# Designing a nanobody against a Maricaulis hemerythrin domain protein

The target is the hemerythrin HHE cation binding domain-containing protein from Maricaulis.

Target sequence: MFQDVDAFDHDEQALFSALDTALQDGLASPTGRSAYHRAMAALDQLVEDREERLYSPLAADPLTRDYISRLDGQIHGVSGRIDILRTHIELGLMSASENHADLDASLLRLVRQLRARFRREAVLIPVYAGWLDRSANLTEAAL

Starting nanobody, numbered sequentially along the chain: DVQLQASGGGSVQAGGSLRLSCVASQNLSNAHPSGWYRQVPGSQRERVALIQAISTEYAGSVEGRFTISRDNAKNSIYLQMNNLKPEDSAVYYCRALYLLSYWGQGTQVTVSS

Computed backbone of the complex, before any changes:
């Protein structure tokens, strides 16, 4: 069953579609701000879902755990930059700042960091599909 | 590997206040998100409060009474718990999510009526 693999790809596409809309419309506009907030909600859900359904199972598997540990380490710096950029944007939006050019520049940098993060993670999708096959075969053999 | 250490629990009468602290061995701004969970024996661990960037999220049962905060310079998150009720009694765990989740050992909160 590969439903989780398809859902991961679909959810990632939904995230970046919302981010592209926010970039195109800009954070000075209501539609750009709405798209930004939809994107952040999608990101928060995606990160939780991937930890539970993708990363945690692979971290428990001896065949993949060292690779997951290295990826976890690589993500720390990117995640820190994402947090800084989200903080700057969200404080600016709360203050009713007139200088939306700075916020749009931060949004562009945020989108770049998110693409870099999910590009690093994308190589795990085929590995996860292999893990599903191994887990299904072991379950059947035990019955 | 990330180490988290939770503290600040204790016993308090209903209506009282407590402040929980969680210190991490690595920068918590790298976590996406970080927050507090609680567990009563025999139940599933439940989300209490999350923080990332400046955004916060609370369980409905604690909203308006609890406040989560983060101090990146001290690698710490805090939970200010006001107007405590007996149903708030639980072990409180801090969590930081990078790619994987890391959990503190927990700190007991006991609220007597």
């Amino acid at each position: 069953m590969f439903q989780d693999v398809d859902a991961f790809d679909h959810d990632e596409q939904a995230l970046f579609s919302a981010l592209d809309t926010a970039l195109q419309d800009g954070l000075a506009s209501p539609t750009g701000r709405s798209a930004y907030h939809r994107a952040m909600a999608a990101l928060d859900q995606l990160v939780e879902d991937r930890e539970e359904r993708l990363y945690s199972p692979l971290a428990a598997d001896p065949l993949t755990r060292d690779y997951i540990s290295r990826l976890d380490g690589q993500i720390h710096g990117v995640s820190g930059r994402i947090d800084i950029l989200r903080t700057h944007i969200e404080l600016g939006l709360m203050s009713a700042s007139e200088n939306h050019a700075d916020l749009d520049a931060s949004l562009l940098r945020l989108v770049r960091q998110l693409r870099a993060r999910f590009r690093r993670e994308a190589v795990l999708i085929p590995v996860y599909a292999g893990w599903l096959d191994r887990s299904a075969n072991l379950t059947e053999a035990a019955l | 590997d990330v180490q988290l250490q939770a503290s600040g629990g204790g016993s308090v009468q209903a209506g009282g206040s407590l402040r929980l602290s969680c210190v991490a061995s690595q920068n918590l701004s790298n976590a996406h998100p970080s927050g507090w969970y609680r567990q009563v024996p025999g139940s599933q661990r439940e989300r209490v409060a999350l923080i990332q960037a400046i955004s916060t999220e609370y369980a409905g049962s604690v909203e308006g009474r609890f406040t989560i905060s983060r101090d990146n310079a001290k690698n710490s998150i805090y939970l200010q718990m006001n107007n405590l009720k007996p149903e708030d009694s639980a072990v409180y765990y801090c969590r930081a999510l990078y790619l994987l989740s890391y959990w503190g050992q927990g700190t007991q909160v006991t609220v007597s009526s």

The structures and binding effects described here may be plausible, but all are computed and none is measured.

1. The first round makes two CDR3 swaps, Y98D and L99N. The nanobody's Tyr98 rests against target His76, while Leu99 sits among target Tyr55, Leu71, Asp72 and Glu121. Computed binding goes down sharply, and the starting design remains the baseline. No reliable pose emerges, but small polar side chains probably cannot replace this much hydrophobic packing.

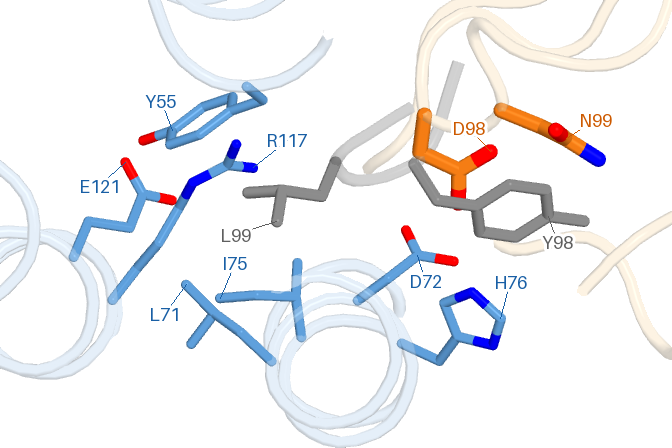
Y98D and L99N overlaid on the baseline pose near target Tyr55, Leu71, Asp72 and His76, with old side chains gray, new ones orange and target residues blue. Each close-up shows one of several predicted models, with close polar atoms joined by dashes; the text goes by what most predictions agree on, which may be fewer bonds.

2. Next come S29L and P33Q in CDR1, with Y98F. Ser29 only grazes target Ser79, Gly80 and Asp83, Pro33 grazes Glu48, and Tyr98 lies on His76. The variant is predicted to bind more tightly and becomes the baseline. Leu29 reaches target Asp83 and Ile84, Phe98 keeps His76, and Gln33 remains marginal. Among smaller adjustments, Leu99 picks up target Ile75. Extra packing may explain the gain, though no single swap can be credited.

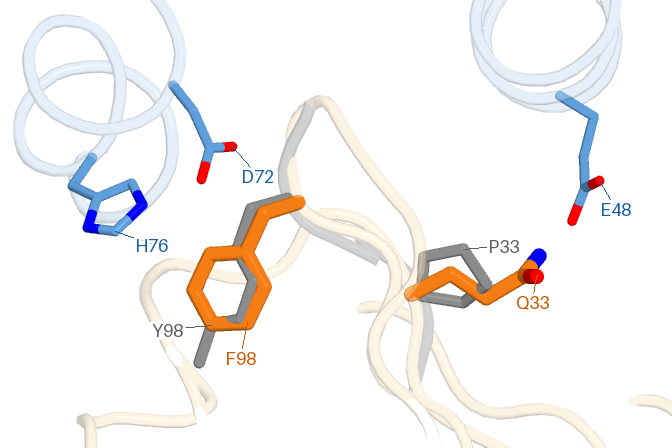
Y98F and P33Q with target Glu48, Asp72 and His76.

3. This round combines I54T, R95K and L100Y. Ile54 in CDR2 covers target Thr87, Glu90 and Leu91. In CDR3, Arg95 forms salt bridges to target Glu48 and Glu51, and Leu100 contacts Tyr55, Ala59 and Ile68. Computed binding goes down a long way, so the baseline stands. Thr54 and Tyr100 keep their neighbors and even add contacts, but Lys95 holds nothing steadily, and Ser101 loses its backbone hydrogen bond to target Glu51. Lysine may lack the reach of arginine's broad guanidinium group, although the other swaps could share the blame.

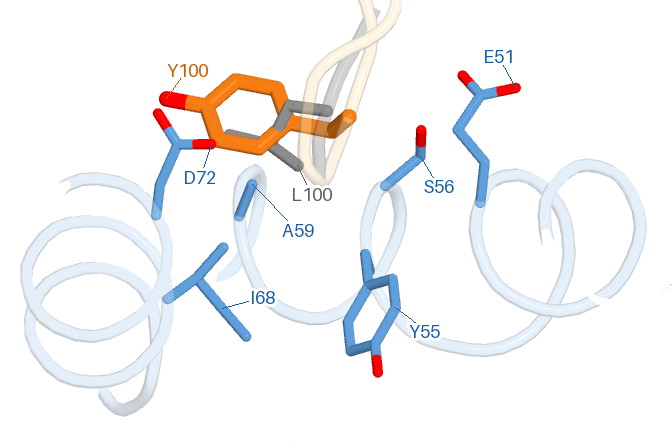
L100Y among target Tyr55, Ala59, Ile68 and Asp72.

4. A31R and Q33Y alter CDR1 residues that just brush target Asp83 and Glu48, respectively, and I54S alters the side chain lying on Thr87, Glu90 and Leu91. This design is predicted to bind much more weakly and is dropped. Without a trustworthy pose, crowding in CDR1 and lost packing at nanobody position 54 are only guesses.

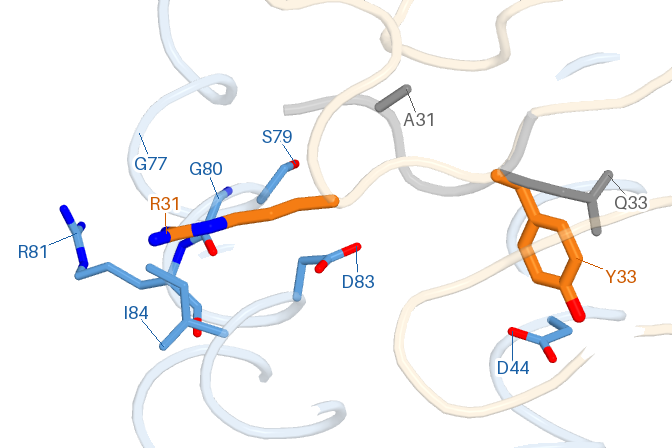
A31R and Q33Y overlaid on the baseline pose near target Asp44, Gly80 and Asp83.

5. The swaps here are Q26R, I54L and Y102Q. Gln26 in CDR1 hydrogen-bonds to target His76, Tyr102 in CDR3 does so to Asp72, and Ile54 sits on Thr87, Glu90 and Leu91. Computed binding goes down steeply, and the baseline is kept. The model finds no convincing placement, so disrupted hydrogen bonds cannot be separated from the changed branching at nanobody position 54.

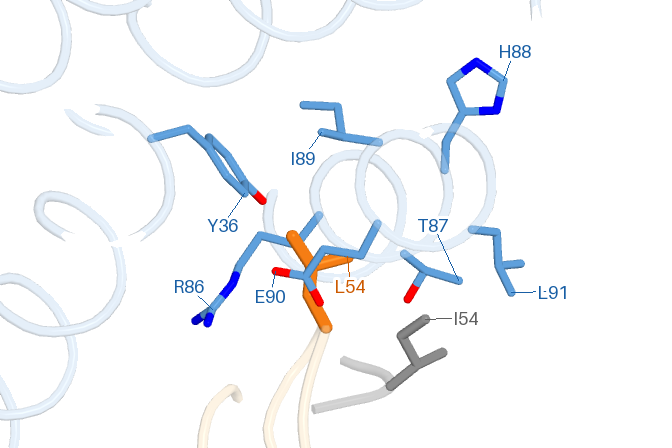
I54L overlaid on the baseline pose beside target Thr87, Glu90 and Leu91.

6. A31S adds a hydroxyl to a CDR1 alanine that scarcely meets target Asp83. Computed binding is essentially unchanged, and the baseline keeps its alanine. Serine is just as peripheral, and its hydroxyl apparently finds no partner on the target.

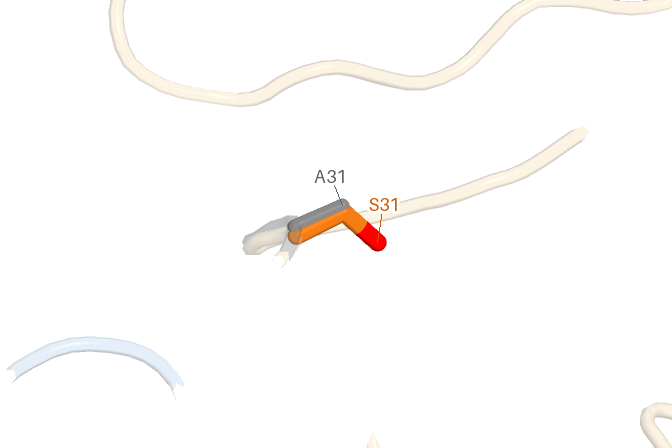
A31S, with no target residue near enough to show.

7. S101A removes a hydroxyl from CDR3, where Ser101 lies against target Glu51 and hydrogen-bonds to it through both side chain and backbone. Computed binding goes up, making this the new baseline. Ala101 retains the packing and the backbone bond. The contacts alone do not explain the gain, but the hydroxyl's bond may not have repaid the cost of shedding water.

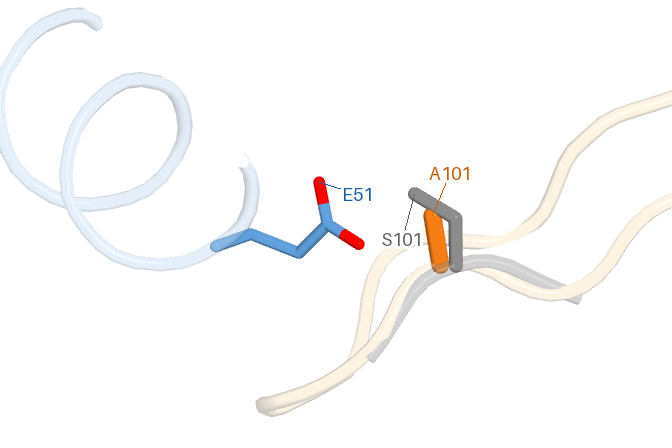
S101A next to target Glu51.

8. H32K, L99W and L100K come together. His32 in CDR1 touches target Leu43 and Val47 and hydrogen-bonds to Asp44. Leu99 is surrounded by target Tyr55, Leu71, Asp72, Ile75 and Glu121, and Leu100 by Tyr55, Ala59, Ile68 and Asp72. The result is predicted to bind far more weakly and is set aside. Lys32 makes a salt bridge to target Asp44 but also approaches the like-charged Arg86. Trp99 keeps most of its neighbors, while Lys100 loses target Ala59 and Asp72. The pose shifts, and Leu29 and Asn30 come away from their target partners. Charge repulsion and a poorer CDR3 fit probably outweigh the new contacts.

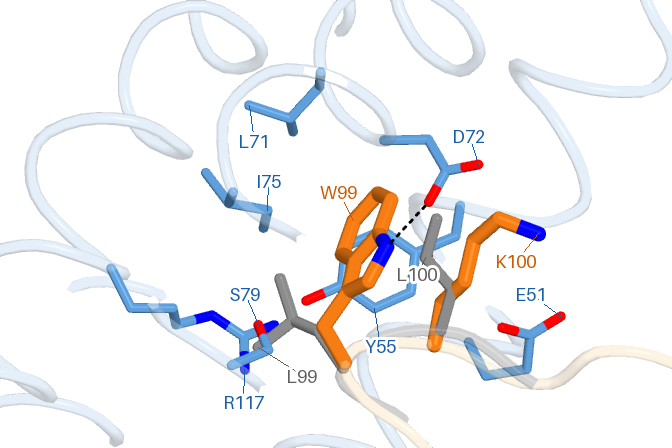
L99W and L100K near target Tyr55, Leu71, Asp72 and Arg117, with the old binder overlaid on the new pose.

9. A53T enlarges a CDR2 alanine that rests on target Arg86 and makes a backbone hydrogen bond to Asp83. Computed binding goes down, and the alanine stays. Thr53 gains a hydrogen bond to target Glu90 and packs against Asp83, but nearby Ser55 loses its own bond to Glu90. The threonine seems to trade one bond for another while perhaps crowding the loop.

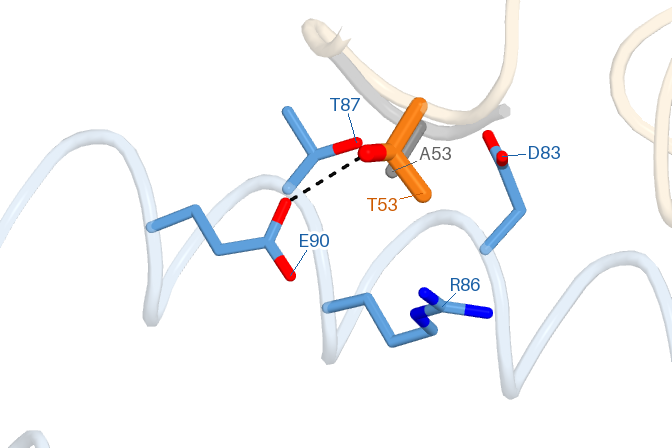
A53T with target Asp83, Arg86, Thr87 and Glu90.

10. This round pairs A53S with L97F and L99E. Ala53 contacts target Asp83 and Arg86, Leu97 in CDR3 lies across Val47, Glu48 and Glu51, and Leu99 fills the site around Leu71 and Ile75. The variant is predicted to bind much more weakly, leaving the baseline in place. There is no dependable pose. One likely problem is putting a carboxylate in a partly hydrophobic site flanked by target Asp72 and Glu121.

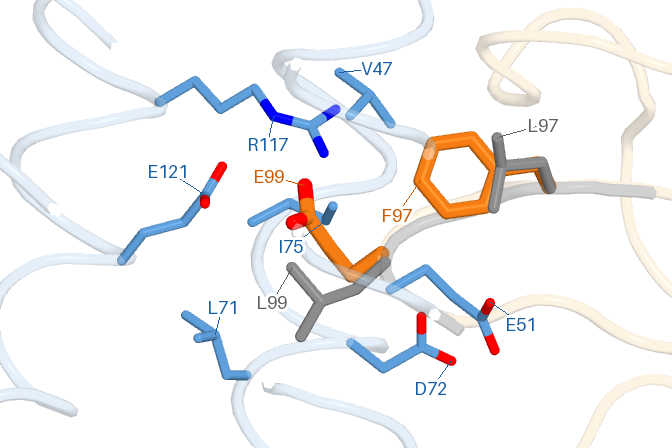
L97F and L99E overlaid on the baseline pose near target Val47, Glu51, Leu71, Asp72 and Glu121.

11. F98G and L100V both shrink CDR3 side chains, one lying on target His76 and the other on Tyr55, Ala59, Ile68 and Asp72. Computed binding goes down, and neither swap is kept. Gly98 gives up His76, and Val100 reaches only Tyr55. In CDR2, Gln52 and Ser55 also lose their hydrogen bonds to target Asp44 and Glu90, suggesting that an underfilled CDR3 site loosens the wider interface.

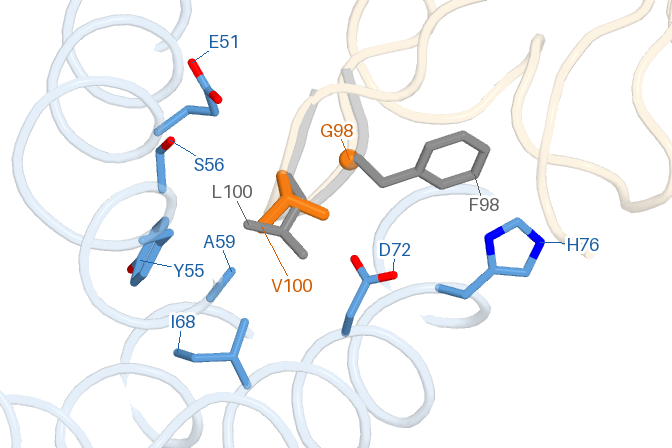
F98G and L100V with target Tyr55, Ala59, Ile68 and His76.

12. Next are L97Y and Y102F. Leu97 contacts target Val47, Glu48 and Glu51, while Tyr102 leans on Asp72 and hydrogen-bonds to it. The pair is predicted to bind far more weakly, and the baseline holds. No credible pose is found. Phenylalanine lacks the hydroxyl for that bond, and a ring may be too bulky at nanobody position 97, but neither effect is isolated.

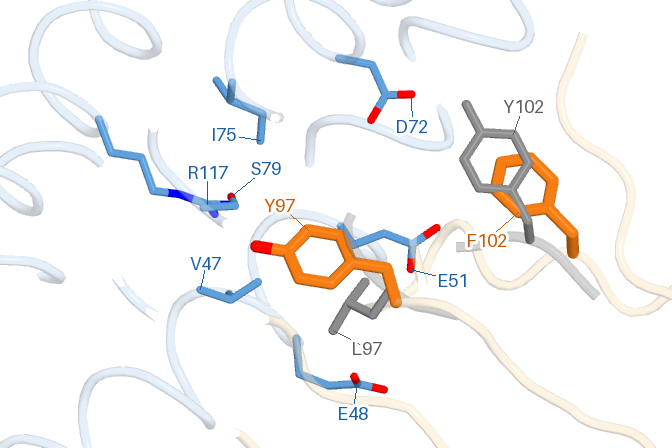
L97Y and Y102F overlaid on the baseline pose near target Val47, Glu48, Glu51 and Asp72.

13. L100E alone replaces the leucine that packs against target Tyr55, Ala59 and Ile68 and bonds through its backbone to Asp72. Computed binding goes down heavily, so leucine stays. Glu100 keeps only Ala59 and Ile68, and Ala101 loses its backbone bond to target Glu51. A negative charge probably suits neither this hydrophobic patch nor its acidic rim.

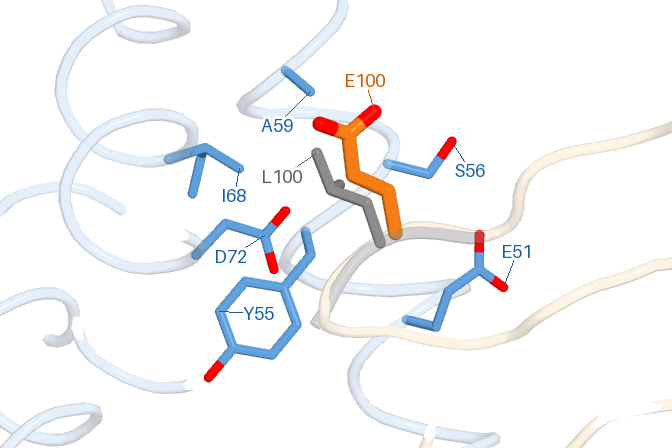
L100E with target Glu51, Tyr55, Ala59, Ile68 and Asp72.

14. L100F puts an aromatic ring in place of the same leucine, against target Tyr55, Ala59, Ile68 and Asp72. It is predicted to bind much more weakly and is not carried forward. Phe100 keeps those neighbors but loses the backbone bond to Asp72. The nanobody's Ala101 and Ser55 lose hydrogen bonds too, and Leu97 leaves target Glu48. Hydrophobicity alone appears insufficient: the ring likely displaces the loop, as tyrosine may have in round 3.

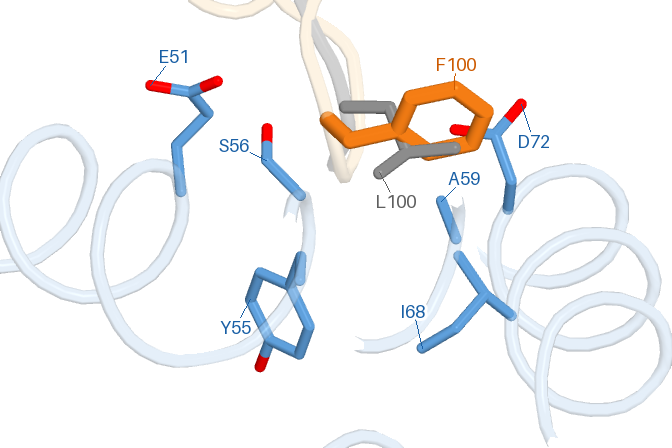
L100F among target Glu51, Tyr55, Ala59, Ile68 and Asp72.

15. L29V trims the CDR1 residue lying on target Asp83 and Ile84, and Q52R replaces the CDR2 glutamine that hydrogen-bonds to target Asp44. Computed binding goes up, and both swaps enter the baseline. Arg52 packs against Asp44 and forms a salt bridge with it, Val29 keeps only Asp83, and Gln33 gains a hydrogen bond to target Glu48. The charge pairing is the likeliest reason, though the swaps are not tested separately.

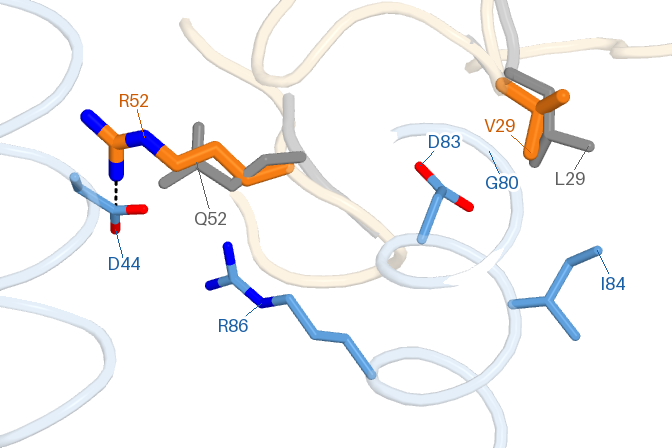
L29V and Q52R with target Asp44, Asp83, Ile84 and Arg86.

The round 15 design is the best overall. It carries S29V, P33Q, Q52R, Y98F and S101A, has a confidently modelled interface, and is predicted to bind far more tightly than the starting nanobody.

Final sequence: DVQLQASGGGSVQAGGSLRLSCVASQNLVNAHQSGWYRQVPGSQRERVALIRAISTEYAGSVEGRFTISRDNAKNSIYLQMNNLKPEDSAVYYCRALFLLAYWGQGTQVTVSS

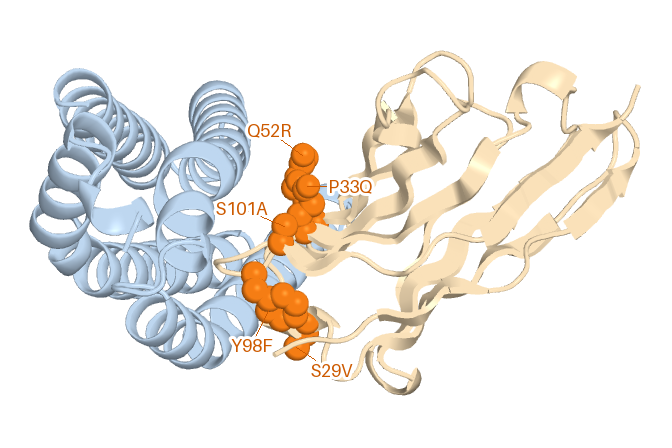
The final complex, with the target pale blue, the nanobody pale orange and side chains that differ from the start as orange spheres.

On this acidic, helical face, the predictions favor a closely fitted hydrophobic CDR3 supported by well-placed arginines. The nanobody's Leu97, Leu99 and Leu100 cover target Val47, Tyr55, Ala59, Ile68, Leu71 and Ile75, with Phe98 on His76 and Ile54 of CDR2 on Thr87 and Leu91. Arg52 pairs with target Asp44, framework Arg70 with Asp83, and Arg95 with Glu48 and Glu51. Hydrogen bonds from His32, Ser55 and Tyr102, and from the backbone of nanobody residues 99 to 101, complete the fit.

Single swaps give the firmest guidance: the predictions prefer leucine to glutamate or phenylalanine at nanobody position 100, alanine to serine at 101, and alanine to threonine at 53, while 31 accepts alanine or serine. Combined swaps argue more tentatively against rings at 97, polar or oversized residues at 99, lysine at 32 or 95, and replacing Ile54 or Tyr102. Throughout, they disfavor added contacts that come at the expense of the CDR3 backbone bonds to the target.